Researcher: The target is a PepSY domain-containing protein from Pseudomonadota: MNKKLVPSLFIFVTLALLSACNEDDKEHKIPVSEVPSNIINIVQNALPGIALKEAEIEMEDNVTVYELEGKLINGNEYEIEITESGTIIKIELDD

The starting minibinder is: DEEEEDEEVTEETQQKLYKEGNEAVKKKDLEKVAAINERFRSLLAKGLLNGKYEEAYVEFFQFLISQ

Predicted complex (target, then binder):
Amino acid sequence: MNKKLVPSLFIFVTLALLSACNEDDKEHKIPVSEVPSNIINIVQNALPGIALKEAEIEMEDNVTVYELEGKLINGNEYEIEITESGTIIKIELDD
Amino acid sequence: DEEEEDEEVTEETQQKLYKEGNEAVKKKDLEKVAAINERFRSLLAKGLLNGKYEEAYVEFFQFLISQ
């Protein structure tokens, strides 16, 4: 028989209820317009002419991180991670 | 017509900056890498940066972030 302890589901339901809510809110897309304007300005200064297309908000180690995706003038697309304090921690070419 | 040589940065000059940036990375001369990258950022903002050096700009930026 499967060892999928169906009763484990009920025990985890009380704790998982909190975890499930937190996991659903850990990483999610937001409109670029909801990214703080100082964050947008920092990224646009670092990558002049970038056309930001998508944004996500994440929580990593109690630090809010924005993940932005945009296209530069030459058509290359980049993924940028920047903390809520304005520190760019990652820029990567996105295929 | 006279070209925009008053822009002061030709493709030949961009190549020189790229080579200087690579040397500065080898020396871990962070101030020089940052200064060269500021020049690349300015050219990118003006639409004058050759596409090859857009990638160099990002690589130097990533190097600075990793320090």

Modeller: All structures and binding outcomes here are computed, not measured.

Researcher: The first mutant has N to A at position 37, E to Q at 54 and F to L at 61. Binder N37 has no steady contact, E54 touches target L72 and N74 and hydrogen-bonds to N74 and Y78, and F61 touches target A46, I88 and I91. How does predicted affinity change?

Modeller: Predicted affinity rises, making this the running best. Binder Q54 touches target N74 and bonds to its backbone, L61 keeps only target I91, and A37 touches nothing. A neutral amide or smaller hydrophobe may fit better, but no substitution is isolated.

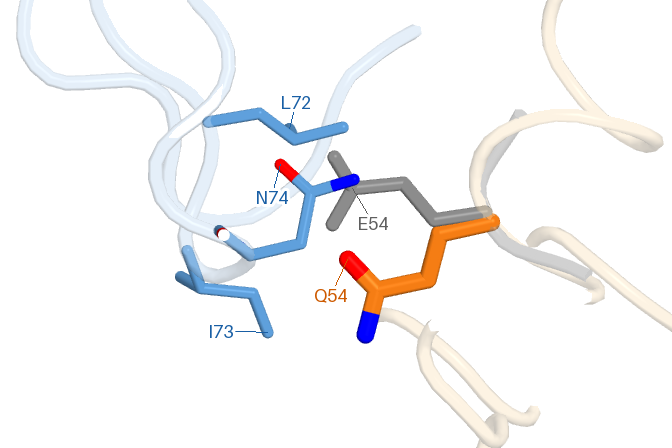
E to Q at position 54, overlaid near target L72, I73 and N74, with the old side chain gray, the new orange and the target blue. Only one of the repeated predictions is pictured each time, with dashes for its possible hydrogen bonds; the description keeps to bonds found in a majority of the models.

Researcher: Would A to V at position 34, L to Y at 44 and I to A at 65 strengthen the grip? Binder A34 is off the interface, L44 meets target P48, L72 and I73, and I65 meets target I88, I89 and I91.

Modeller: No, the predicted grip weakens greatly. No reliable bound arrangement emerges, so lost packing against the target's isoleucines is only a possible cause.

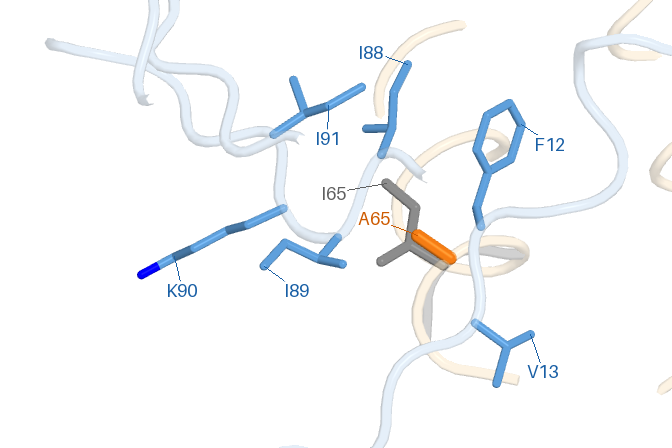
I to A at position 65, placed on the earlier pose near target I88, I89 and I91.

Researcher: Any binding benefit from A to I at position 35, E to P at 38 and I to Y at 65? Only I65 contacts the target, at those isoleucines.

Modeller: None. It's a large predicted liability. Binder Y65 keeps target I88 and I91 but loses I89. The other two make no contact, though proline may disrupt the binder's second helix.

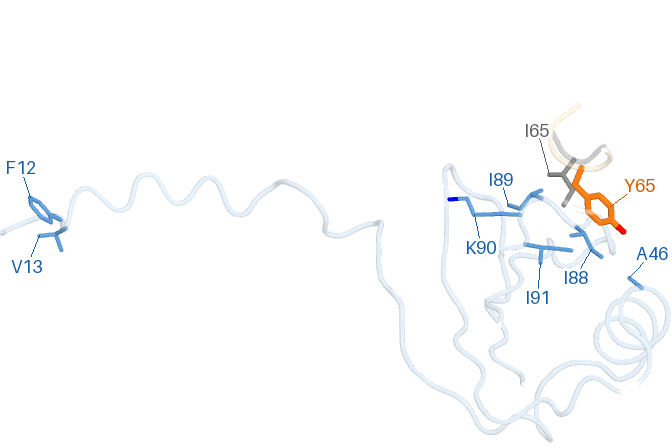
I to Y at position 65, near target I88, I89 and I91.

Researcher: Neither binder S42 nor K52 steadily touches the target. How does S to Q at position 42 with K to F at 52 stack up against the running best?

Modeller: Ahead in predicted binding, so both carry forward. Neither new residue contacts the target, but binder G51 gains a backbone hydrogen bond to target N74, suggesting an indirect effect.

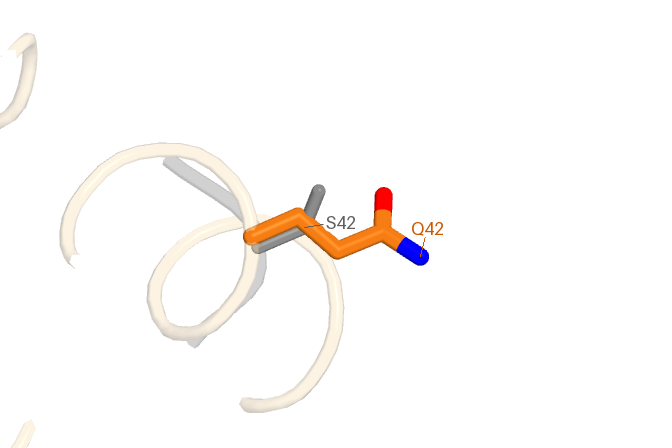
S to Q at position 42, with no target residue nearby.

Researcher: Binder L44 rests on target P48 and I73, and E55 hydrogen-bonds to target N76. Does L to I at position 44 with E to Q at 55 weaken the interaction?

Modeller: Yes, the modelled interaction weakens. Binder Q55 adds a bond to target Y78, but I44 loses target I73, and binder G51 loses its bond. Isoleucine's branching may shorten its reach.

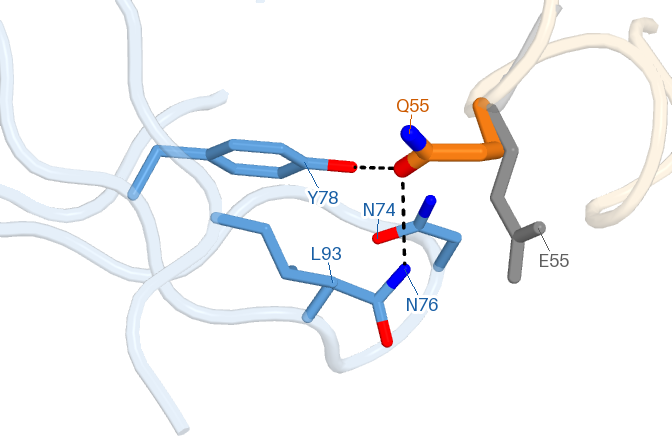
E to Q at position 55, overlaid near target N76 and Y78.

Researcher: Characterise the outcome of Y to M at position 57 and Q to N at 62. Binder Y57 hydrogen-bonds to target A46's backbone, while Q62 touches target I91 and bonds to its backbone.

Modeller: Severely impaired predicted binding. Binder N62 preserves both interactions, whereas M57 only grazes target A46 and L47. Losing tyrosine's hydroxyl is a plausible cause.

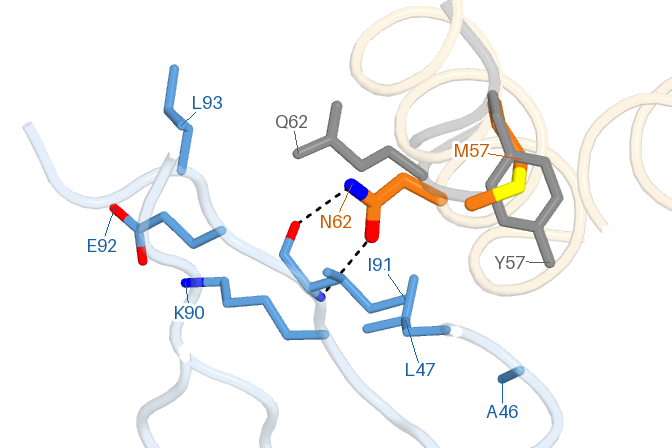
Q to N at position 62 and Y to M at 57, near target A46, L47 and I91.

Researcher: Describe the effect of L to I at position 44, A to Y at 45 and E to S at 55. The originals contact target P48 and I73, P48 alone, and N76, respectively.

Modeller: Predicted affinity falls. Binder I44 and Y45 touch target P48, and S55 bonds to target N74 and N76. Binder G51's bond and the contact with target I73 disappear again, hinting that leucine suits position 44 better.

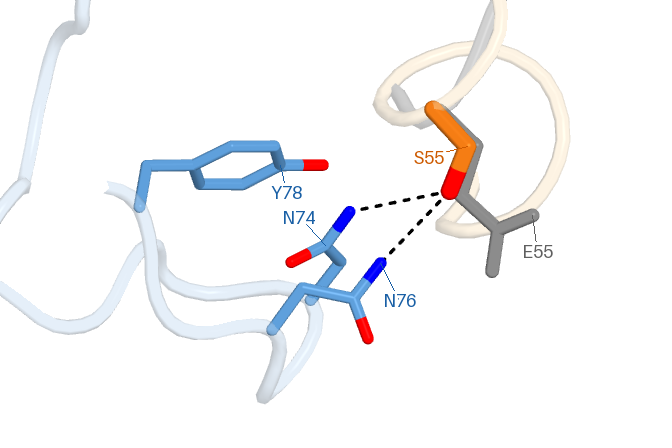
E to S at position 55, overlaid near target N74, N76 and Y78.

Researcher: Would R to K at position 41 and L to Y at 44 strengthen the grip? Binder R41 hydrogen-bonds to target N45's backbone, L44 touches target I73, and both meet target P48.

Modeller: No, the predicted grip is far weaker. Binder Y44 adds target L47 and a bond to P48's backbone, but K41 merely brushes target N45 and A46. Lysine may replace arginine's longer, forked side chain poorly.

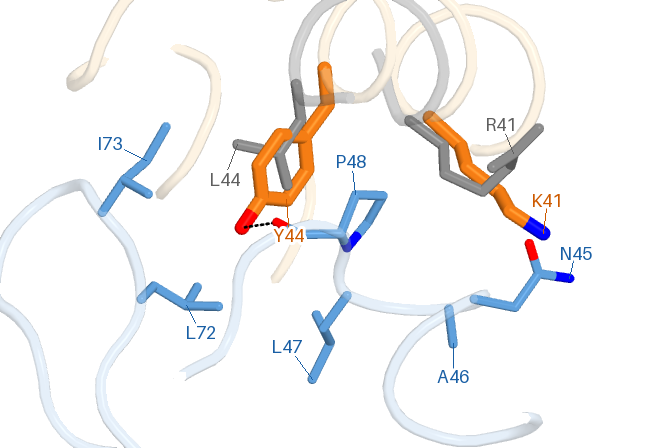
L to Y at position 44 and R to K at 41, near target N45, P48 and I73.

Researcher: Any benefit from R to K at position 41 with Y to W at 57? The originals bond to the target backbone at N45 and A46.

Modeller: None. The predicted penalty is large. Binder K41 keeps the backbone bond this time, while W57 loses its own and lies against target A46, L47, P48 and L72. Broader packing may not compensate for the missing hydroxyl.

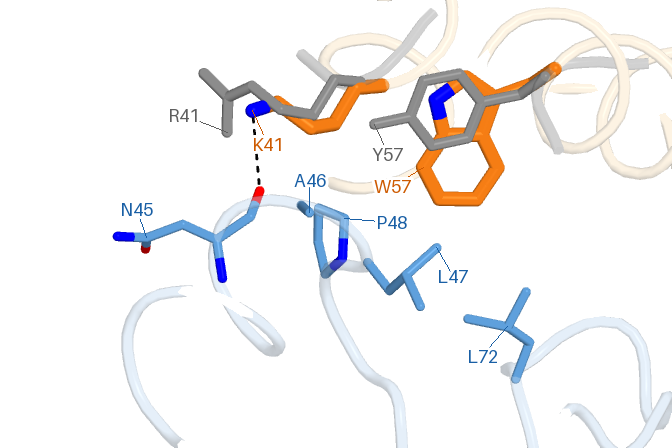
R to K at position 41 and Y to W at 57, near target N45, A46 and P48.

Researcher: How does K to L at position 19 with E to A at 23 compare with the running best? Neither original contacts the target.

Modeller: Roughly level in predicted binding, so neither is kept. Both sites, in the binder's first helix, remain off the interface.

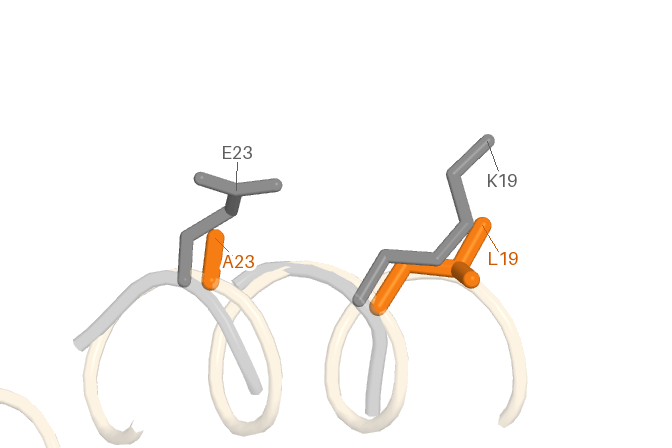
K to L at position 19 and E to A at 23, with no target residue nearby.

Researcher: Binder L61 touches target I91, and I65 touches target I89, K90 and I91. Does L to Y at position 61 with I to Q at 65 weaken the interaction?

Modeller: Yes, the predicted interaction weakens sharply. Binder Y61 adds target A46 and I88, but Q65 has no steady contact and binder R41 loses its backbone bond. Polar glutamine probably suits this hydrophobic patch poorly.

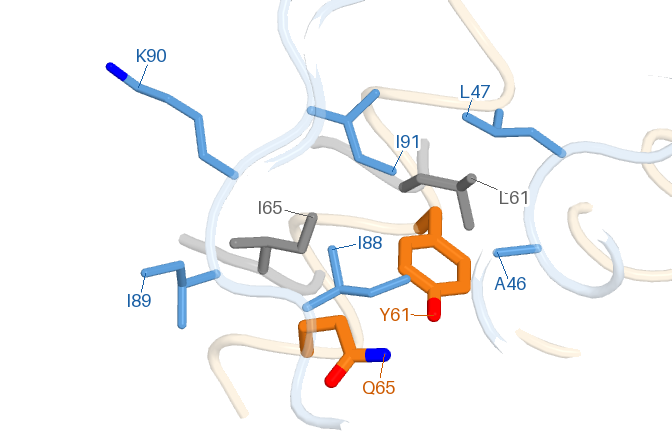
L to Y at position 61 and I to Q at 65, near target A46, I88, I89 and I91.

Researcher: Characterise A to I at position 45 with Q to H at 62. The originals touch target P48 and I91, respectively.

Modeller: Greatly impaired predicted binding. Binder I45 still meets target P48, and H62 bonds to target I91's backbone but no longer packs against it. These modest shifts don't readily explain the drop.

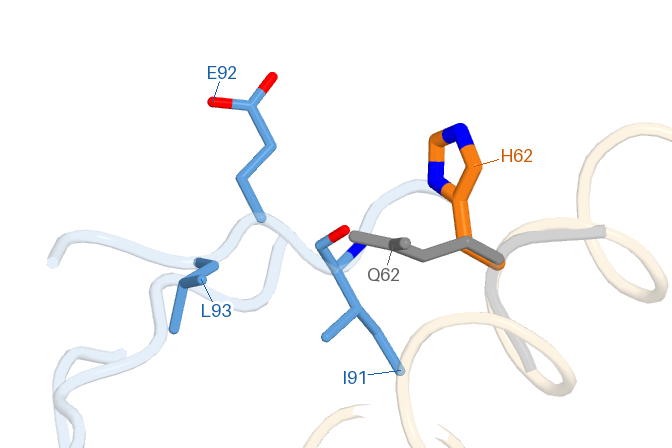
Q to H at position 62, near target I91, E92 and L93.

Researcher: What happens to affinity with Q to S at position 54 and L to D at 61? The originals engage target N74 and I91, respectively.

Modeller: Predicted affinity falls steeply, and the binder's placement is too uncertain to assign contacts. Putting aspartate's charge against a hydrophobic surface is probably costly.

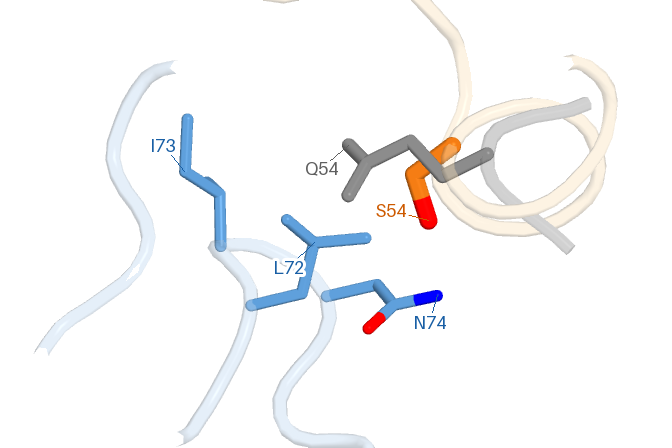
Q to S at position 54, placed on the earlier pose near target L72, I73 and N74.

Researcher: Would Q to F at position 54 and Q to M at 62 strengthen the grip? These glutamines bond to the target backbone at N74 and I91.

Modeller: No, the computed grip is much weaker. Binder F54 meets target L47, L72 and Y78, and M62 meets target K90 and I91. Both backbone bonds vanish, and hydrophobic contact apparently cannot replace them.

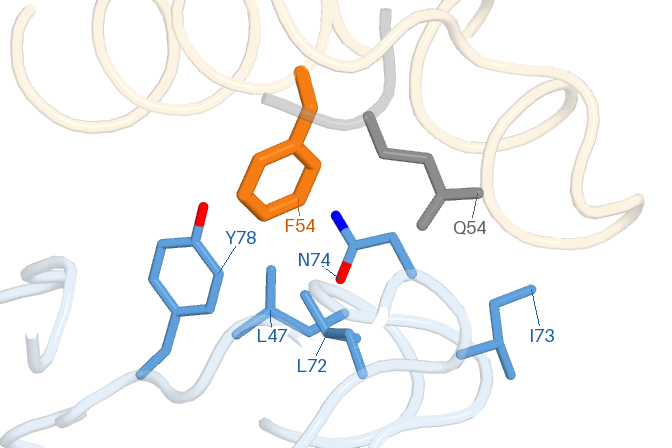
Q to F at position 54, near target L47, L72 and Y78.

Researcher: Any benefit from R to I at position 41, A to L at 45 and Q to M at 62? Binder R41 and A45 touch target P48, while R41 and Q62 bond to target N45 and I91.

Modeller: None. It's a major predicted liability, with no dependable docking. The new side chains cannot make those backbone bonds, which may explain it.

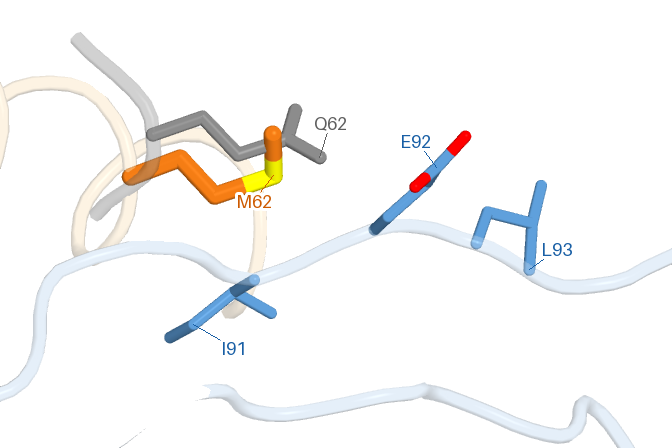
Q to M at position 62, near target I91, E92 and L93.

Researcher: How does R to L at position 41 with A to E at 45 stack up? Both originals touch target P48, and the arginine bonds to target N45.

Modeller: Far behind the running best in predicted binding. Both still touch target P48, but the bond is gone. That loss, or glutamate's charge beside a nonpolar ring, may be responsible.

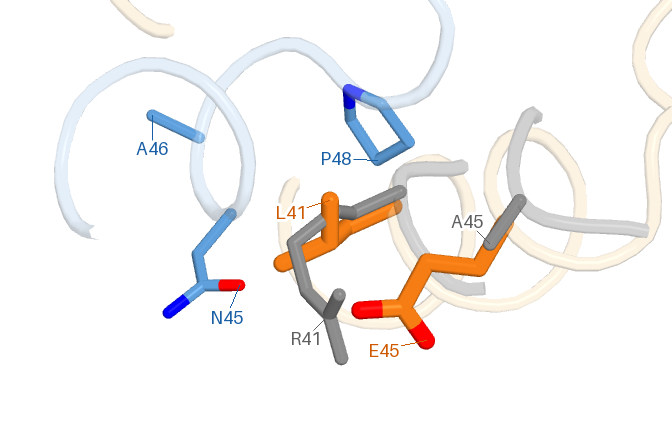
R to L at position 41 and A to E at 45, near target N45, A46 and P48.

Researcher: Does D to N at position 1 with G to D at 51 weaken the interaction? Binder D1 makes no steady contact, and G51's backbone bonds to target N74.

Modeller: No, the predicted interaction tightens, and this becomes the running best. Binder N1 stays free, while D51 packs against target N74 instead. The glycine's bond therefore seems dispensable, though neither substitution can take sole credit.

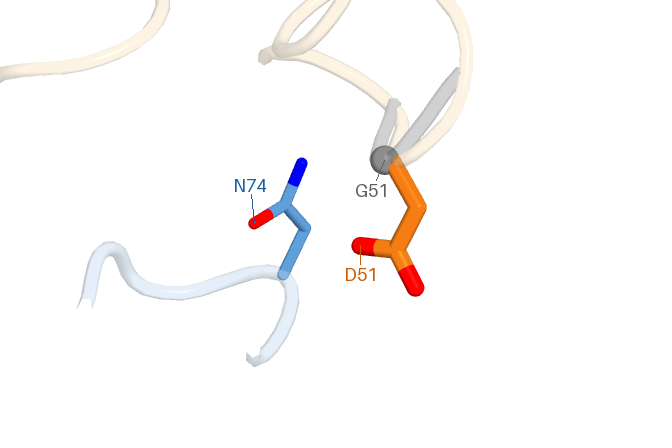
G to D at position 51, overlaid near target N74.

Researcher: Characterise D to S at position 6, E to P at 7 and K to A at 19, all off the interface.

Modeller: Essentially unchanged predicted binding, so they aren't kept. The replacements make no steady contact either, which probably explains it.

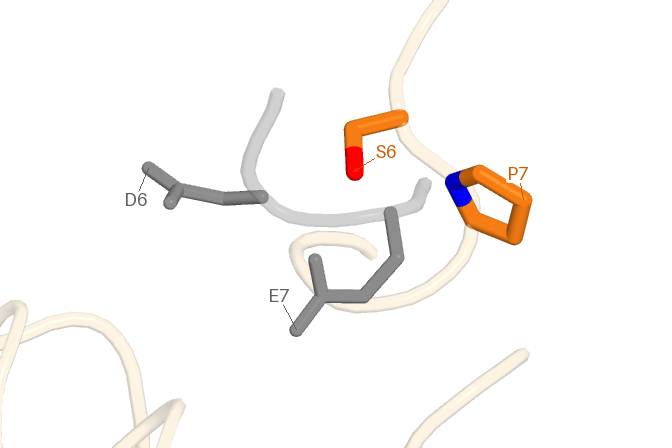
D to S at position 6 and E to P at 7, overlaid, with no target residue nearby.

Researcher: Describe the effect of E to A at position 12, Q to K at 15 and E to A at 23. None of the originals touches the target.

Modeller: Predicted affinity holds steady, and the running best stands. These first-helix sites remain out of contact.

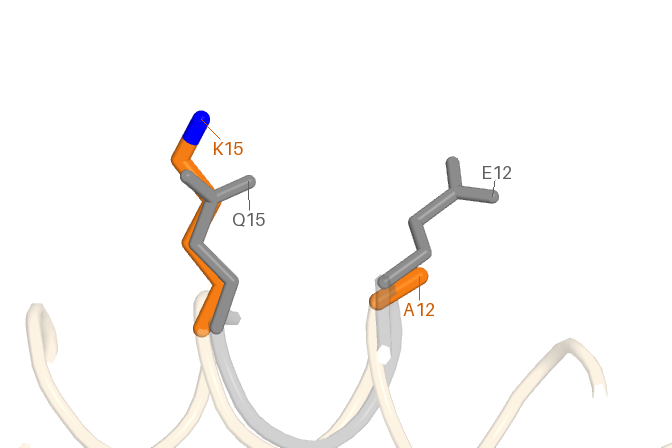
E to A at position 12 and Q to K at 15, with no target residue nearby.

Researcher: Which design is best overall?

Modeller: The one combining D to N at position 1, N to A at 37, S to Q at 42, G to D at 51, K to F at 52, E to Q at 54 and F to L at 61. Its interface is confidently modelled, and its predicted binding far exceeds the starting design's.

Its sequence is: NEEEEDEEVTEETQQKLYKEGNEAVKKKDLEKVAAIAERFRQLLAKGLLNDFYQEAYVEFLQFLISQ

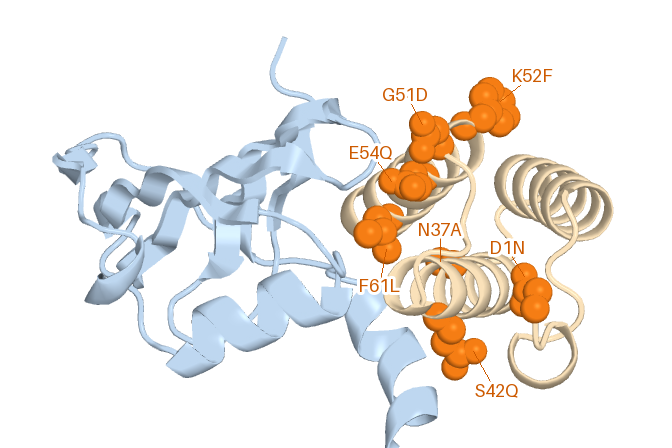
The final complex, with the target pale blue, the binder pale orange and substituted side chains as orange spheres.

Researcher: What does this target want from a binder?

Modeller: The predictions favor side chains that hydrogen-bond to its backbone: binder R41, Q54, Y57 and Q62 reach target N45, N74, A46 and I91, respectively. They also favor aliphatic packing, with binder L44 and A45 on target P48, V58 on target Y78, L61 on target I91, and I65 on target I89 and I91. Binder D51 and E55 add contacts with target N74 and N76.

They disfavor trading those backbone bonds for hydrophobic bulk, putting polar residues at binder position 61 or 65, enlarging 45, or placing proline in the second helix. Since the substitutions come in groups, each preference remains an inference.